Nanobody recognition of a bacterial ferredoxin subunit

A tryptophan on a β-strand is the most distinctive residue of this site on the anthranilate 1,2-dioxygenase ferredoxin subunit from Blastopirellula. The binder is a 116-residue nanobody. Every structure and binding outcome described here is computed, and none has been measured.

Target sequence: MFVPLARREDLLPHEVLFRVCGEEWIGLYQLGGQVFAIDARCPHAGALLTRGEVCDGVLSCPIHHWRFRLSDGKYLDEDAPRHDLRMFPIRVVDGQIEVDLPEA

Starting nanobody: QVQLQESGGGLVQPGGSLRLSCAASGDISNLVILGWYRQSPGKQRELVATIFLPLKGNHVYSVKGRFTISRENAKNAWYLQMNSLKPEDTGVYYCHALDRNDVDSWGQGTQVTVSS

A model of the two together, with the target as the first chain:
Amino acid sequence: MFVPLARREDLLPHEVLFRVCGEEWIGLYQLGGQVFAIDARCPHAGALLTRGEVCDGVLSCPIHHWRFRLSDGKYLDEDAPRHDLRMFPIRVVDGQIEVDLPEA
Amino acid sequence: QVQLQESGGGLVQPGGSLRLSCAASGDISNLVILGWYRQSPGKQRELVATIFLPLKGNHVYSVKGRFTISRENAKNAWYLQMNSLKPEDTGVYYCHALDRNDVDSWGQGTQVTVSS
Repeated sequence: MFVPLARREDLLPHEVLFRVCGEEWIGLYQLGGQVFAIDARCPHAGALLTRGEVCDGVLSCPIHHWRFRLSDGKYLDEDAPRHDLRMFPIRVVDGQIEVDLPEA
Repeated sequence: QVQLQESGGGLVQPGGSLRLSCAASGDISNLVILGWYRQSPGKQRELVATIFLPLKGNHVYSVKGRFTISRENAKNAWYLQMNSLKPEDTGVYYCHALDRNDVDSWGQGTQVTVSS
């Protein structure tokens, strides 16, 4: 179910927006003009990934420095797909960033 | 706005224990993360322990097994139990909260000194 979480104009370059919707913690990122929505909870220890550093499209968890590619959520430190970030489908409609979230 | 105040710091011998308390006032309904940080002399502030407050099972993380963070559900307070204290644990301890709007709140800090 697509849910409006932010206005597109509020997501500035090099910024992240953190949103909580029900039980979901969402990080909204812009990379090369494209918007991405991630599960903001690190799959390792549940840390808030939106407080991590981003360099060249790679997000580092602020606690144990696990690294993820933002464009697709791929865990980069080893070949272990079970550690990939959950990514949410996104669309921009009438200037709103909408994210496809599980129904409760 | 949330305001935080620490208590429970002080001087303790090596091997001793302290329990730090963080009292929160104001609108706490939007908090999503509760935590404790410390700053040792000559070092940067570092995370000690945190509680992540999603409705489906709170997650607790502590950097050291000797330290335990806890929360009292009926009160606007959370705690850091510090056991088996060592001289390297000396520093200023800050309570921390993050709300769902990504706004941090910090206490003013409480001094913990572990000295023989």

Numbering runs sequentially along each chain and follows no antibody scheme. In the starting model, the target's tryptophan, W25, meets the binder's I33 from CDR1 and F52 and P54 from CDR2. CDR3 rests against the target's F18 and V20 and forms salt bridges to its R51, while the framework touches its I63 and H64. Each trial introduces mutations into the incumbent, the best design so far.

Trial 1. K56H, L98M and D104S: predicted binding deteriorates versus the incumbent. In the starting design, L98 and D104 of CDR3 engage the target's R51, by packing and by a salt bridge respectively, while K56 of CDR2 has no consistent partner. The variant cannot be placed reliably on the target. Losing the charge pair is a plausible cause, but the three mutations cannot be judged separately.

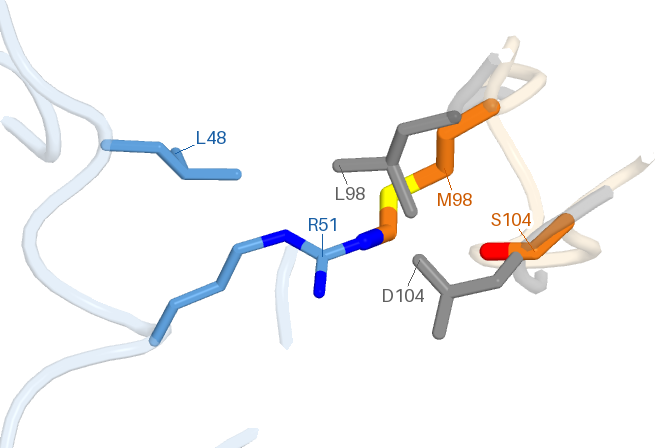
L98M and D104S near the target's L48 and R51, with old side chains gray, new ones orange and target residues blue. These views use one predicted model apiece and draw its polar contacts as dashes; only those that persist from model to model count as bonds in the text.

Trial 2. On the matter of F52W and P54G, both in CDR2, modelled binding improves greatly. F52 lies against the target's W25 and A47. The larger tryptophan keeps W25, reaches A40, R41, G46 and L48, and hydrogen-bonds to the G46 backbone, which a phenyl ring cannot do. Glycine gives up proline's packing on W25 and only grazes it and E23. The nanobody shifts, bringing its V32 onto the target's V20 and drawing its Y61 away from I63 and H64. The mutations share the credit, and both are carried forward.

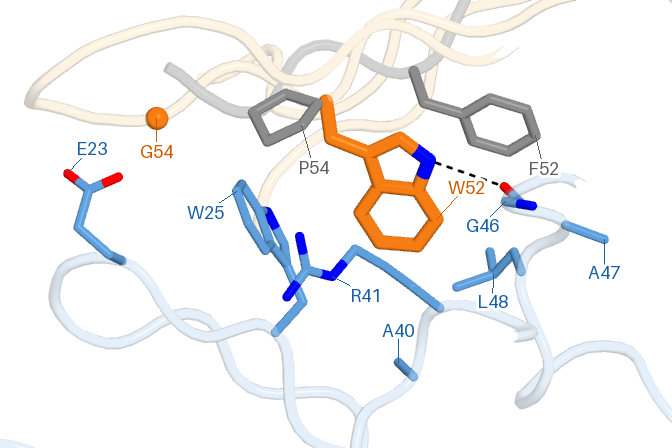
F52W and P54G with the target's E23, W25, A40, R41, G46, A47 and L48.

Trial 3. From what the model says, L55D likely enhances binding. Leucine and aspartate at this CDR2 position both touch the target's G22 and make a backbone hydrogen bond to its E23, so the local contacts do not explain the gain. Elsewhere, the binder's H59 acquires a hydrogen bond to E23, and its V63 leaves the target's H64. Aspartate may favor a useful loop conformation, and it joins the incumbent.

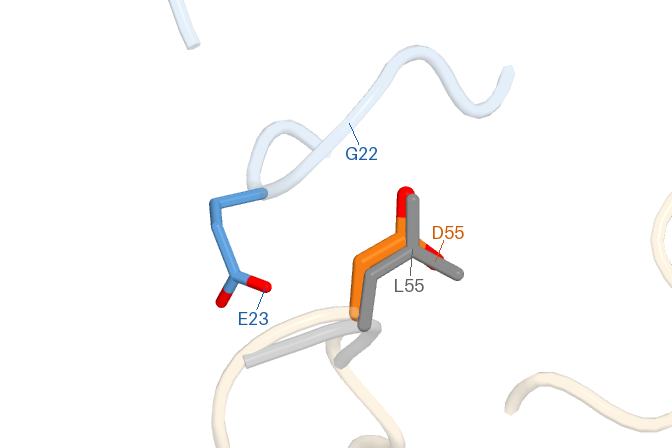
L55D beside the target's G22 and E23.

Trial 4. The predicted binding call for L98M, now tested alone, is a large loss. In the incumbent, this CDR3 leucine sits against the target's F18. Methionine keeps that contact and adds L48, so no lost interaction accounts for the result. A compact, branched side chain may fit here better than a long, flexible one.

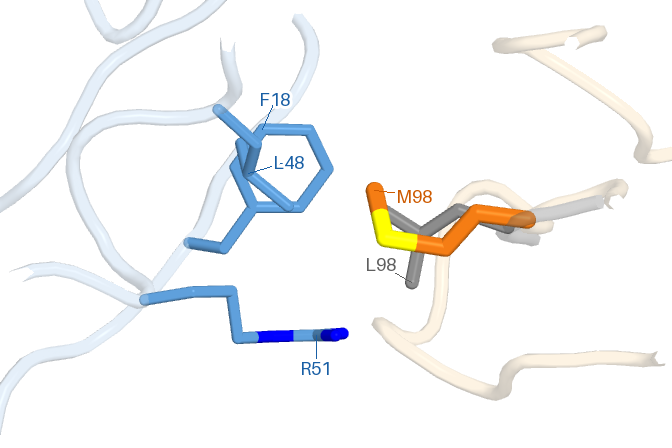
L98M among the target's F18, L48 and R51.

Trial 5. H59W and D102V: computed binding deteriorates sharply. H59 of CDR2 hydrogen-bonds to the target's E23 and leans on W25, while D102 of CDR3 touches F18 and pairs with the charge of R51. The variant has no dependable bound arrangement. Tryptophan may be too bulky and valine cannot form a salt bridge, so either could be responsible.

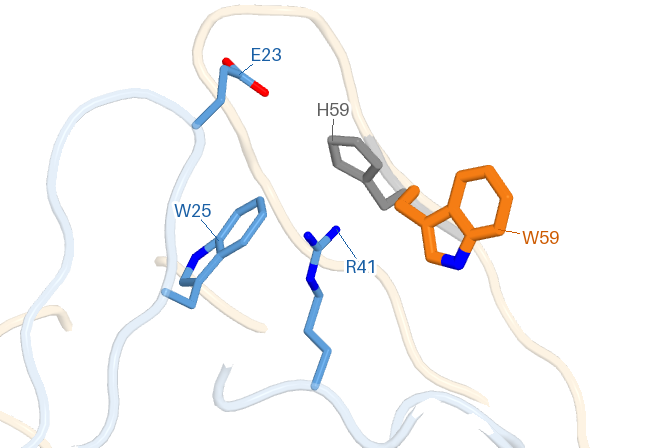
H59W near the target's E23, W25 and R41, with the variant laid onto the earlier design's pose.

Trial 6. With W52R and K56S in CDR2, predicted binding suffers badly. W52 spans the patch from the target's W25 to L48, and K56 contacts both its E23 and the backbone of its terminal A104. The model finds no convincing placement for the variant. Arginine would bring a positive charge close to the target's R41 and remove a broad aromatic surface, though the serine may contribute too.

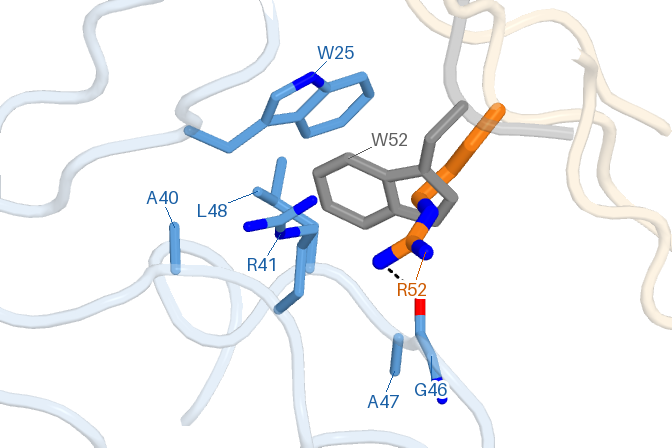
W52R with the target's W25, A40, R41, G46, A47 and L48.

Trial 7. According to the model, G57S likely has little effect on binding. This CDR2 glycine only brushes the target's E23, whereas serine hydrogen-bonds to it through both backbone and side chain. The binder's K56 meanwhile stops packing against E23, which may offset the benefit. The incumbent keeps its glycine.

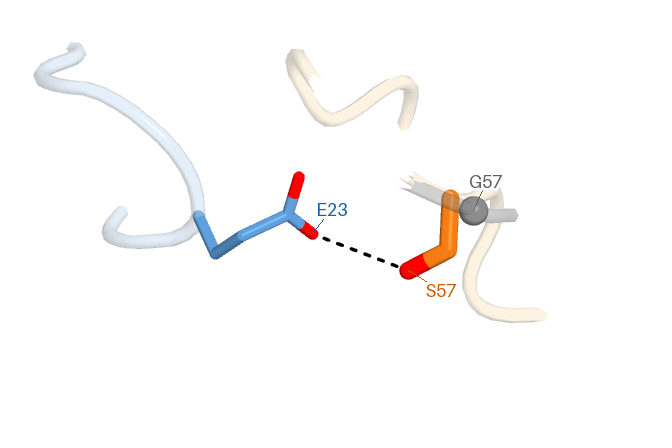
G57S beside the target's E23.

Trial 8. The computed call for K56R, G57S and D99T together is a gain. Serine again bonds to the target's E23. R56 retains lysine's backbone hydrogen bond to E23 but loses the packing there and the bond to the target's A104. Position 99 in CDR3 scarcely reaches F18 as either residue. Elsewhere, the binder's D55 forms a backbone-to-backbone hydrogen bond with G22, and its R100 packs and hydrogen-bonds at V20. Since G57S alone is about neutral, the gain presumably needs at least one of its companions. All three are retained.

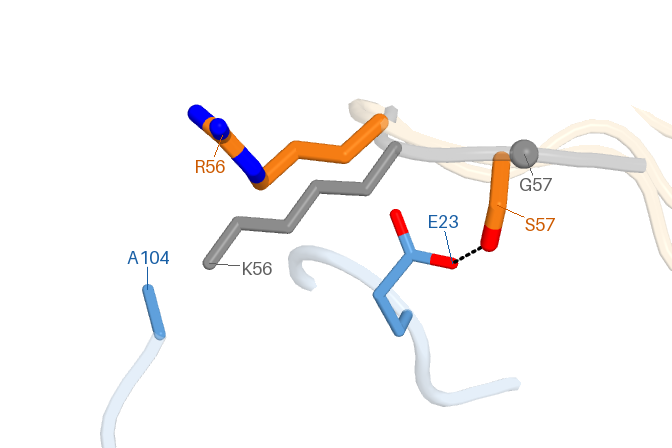
K56R and G57S with the target's E23 and A104.

Trial 9. G54K: modelled binding falls far below that of the incumbent. Glycine at this CDR2 position skims the target's G22, E23 and W25. Lysine presses against E23 and W25 and hydrogen-bonds to the E23 backbone, but it also approaches the like-charged R41. Other contacts rearrange, with the binder's V32 leaving V20 and its W52 leaving A40. Crowding and repulsion may outweigh what lysine adds.

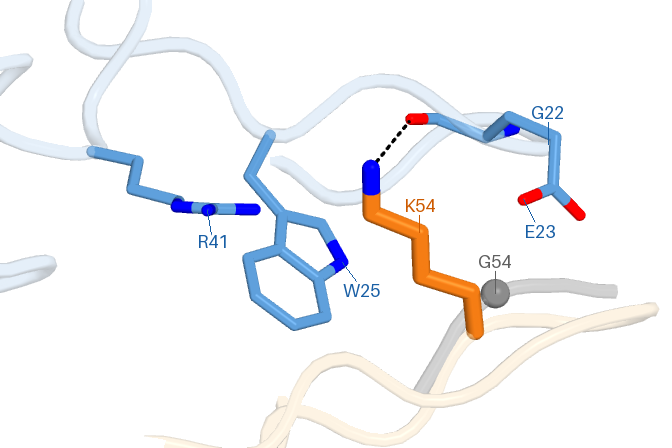
G54K among the target's G22, E23, W25 and R41.

Trial 10. On reversion of the CDR2 tryptophan, W52F, predicted binding suffers. Phenylalanine still touches the target's W25, R41 and G46, but it misses A40 and L48 and cannot donate the hydrogen bond to the G46 backbone. The binder's D55 also loses its bond to G22. This single mutation shows that the model prefers tryptophan in its own right, probably for both its size and its ring NH.

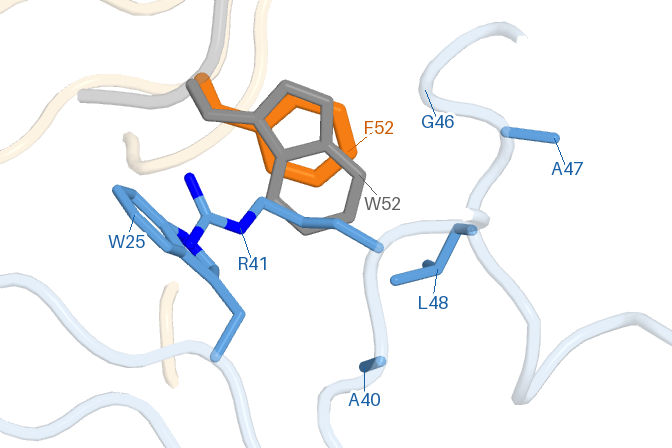
W52F with the target's W25, A40, R41, G46, A47 and L48.

Trial 11. The model suggests that I33L strengthens binding. Both isomers at this CDR1 position rest on the target's L48. The differences appear elsewhere, as the binder's W52 reaches F18 and its framework L47 reaches A45. Moving the branch point of the side chain may let the neighboring residues seat more closely. Leucine is carried forward.

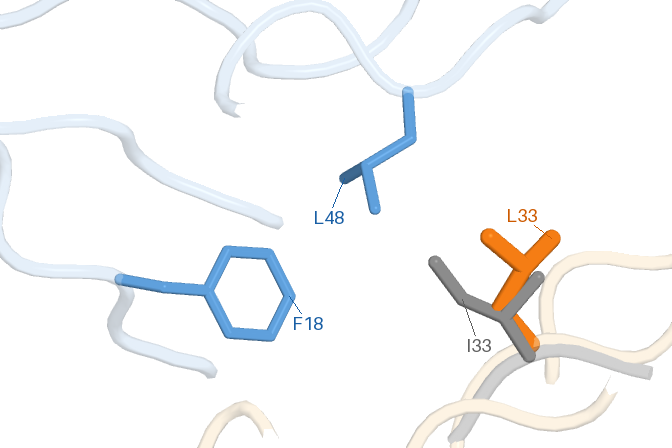
I33L near the target's F18 and L48.

Trial 12. For H59Y, the predicted call is a large loss. Histidine's hydrogen bond to the target's E23 and its packing on W25 give way to a backbone hydrogen bond with H64. The whole nanobody moves, so that its N58 and Y61 find new partners while framework residues Y37 and L47 lose contacts. The larger ring probably cannot fill histidine's role, a reading consistent with the H59W variant.

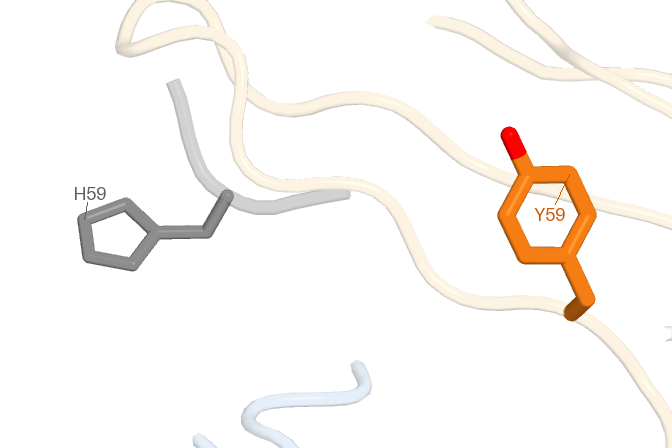
H59Y, with the old binder laid onto the new pose and no target residue close enough to draw.

Trial 13. T50V, L53P and G54E: computed binding deteriorates steeply. Of these CDR2 residues, T50 hydrogen-bonds to the target's G46 backbone, while L53 and G54 only graze the area around W25. No trustworthy pose emerges for the variant. Valine removes the hydroxyl, proline constrains the loop, and glutamate adds bulk and negative charge near the target's E23. Any of these could matter.

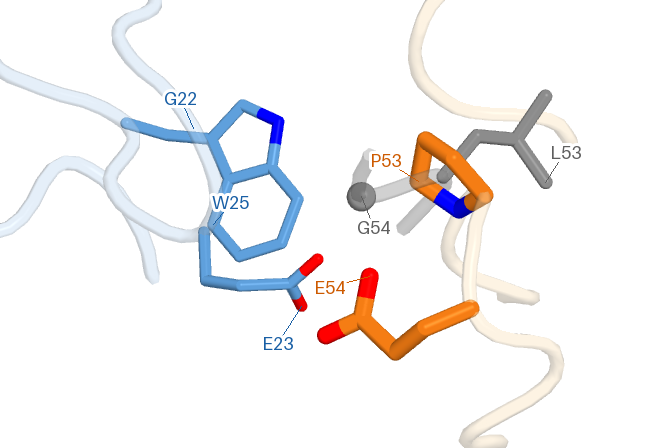
G54E and L53P near the target's G22, E23 and W25, with the variant laid onto the earlier design's pose.

Trial 14. With G54K, this time in an incumbent carrying L33, modelled binding suffers severely. Lysine again replaces glycine's light touch with packing on the target's E23 and W25. The binder's D55 no longer packs on G22, and its Y37 and L47 lose I63 and A45 respectively. No close approach to R41 appears this time, so lack of room or loss of glycine's backbone freedom explains the two G54K results better than repulsion does.

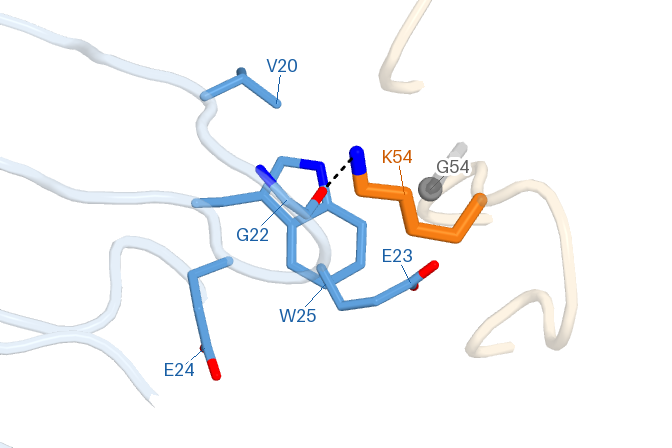
G54K with the target's V20, G22, E23, E24 and W25.

Trial 15. From what the model says, T50M, R100Y and D104N likely diminish binding greatly. In the incumbent, T50 of CDR2 bonds to the target's G46 backbone, while in CDR3, R100 lies along V20 and D104 forms a salt bridge with R51. The variant cannot be positioned with confidence. It gives up both a hydroxyl and a charge pair, but no mutation can be singled out.

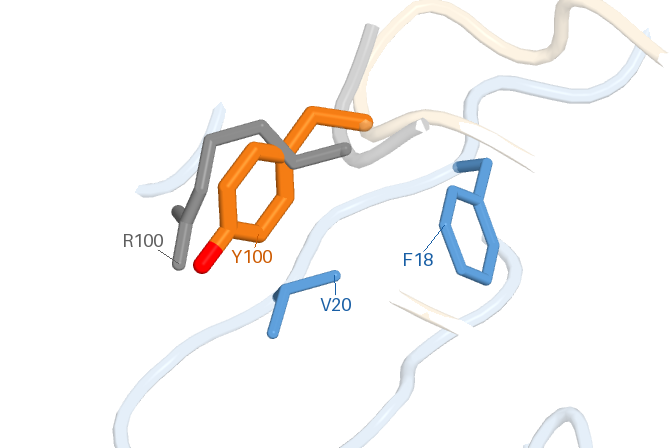
R100Y near the target's F18 and V20, with the variant laid onto the earlier design's pose.

Trial 16. The computed call for V32D is a large loss. This CDR1 valine nestles against the target's F18 and V20, and with aspartate the model settles on no reliable complex. The likely reason is the cost of stripping water from a carboxylate and placing it against nonpolar side chains that offer no compensating partner.

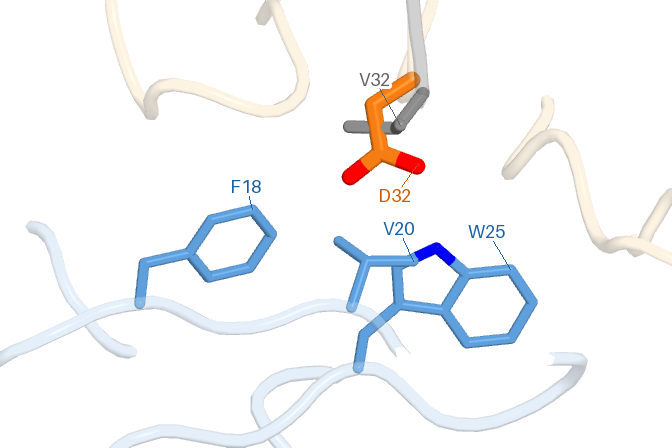
V32D near the target's F18, V20 and W25, with the variant laid onto the earlier design's pose.

The best design overall comes from trial 11 and carries I33L, F52W, P54G, L55D, K56R, G57S and D99T. It is predicted to bind far better than the starting nanobody, and its interface is modelled with confidence.

Final nanobody: QVQLQESGGGLVQPGGSLRLSCAASGDISNLVLLGWYRQSPGKQRELVATIWLGDRSNHVYSVKGRFTISRENAKNAWYLQMNSLKPEDTGVYYCHALTRNDVDSWGQGTQVTVSS

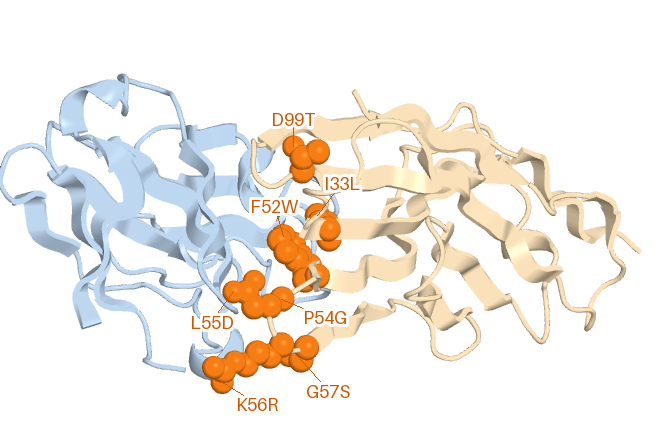
The final complex, with the target pale blue, the binder pale orange and side chains that differ from the start as orange spheres.

The predictions favor a binder built around tryptophan at position 52, covering the target's F18, W25, A40, R41 and L48 and hydrogen-bonding to the G46 backbone. Around it they favor compact nonpolar side chains, with V32 on F18 and V20, L33 on L48, and L98 on F18 and L48. Beside the target's G22 and E23, they favor glycine at 54, aspartate at 55 and histidine at 59, with R56 and S57 supported only as part of a combination.

The binder's T50 bonds to G46, its D102 and D104 pair with R51, and its framework Y37, L47 and Y61 complete the contact surface. These appear worth keeping, although none is tested alone. The predictions argue against negative charge at 32, a long side chain at 54, a larger ring at 59, a smaller ring at 52 and methionine at 98, even when the mutation adds new contacts.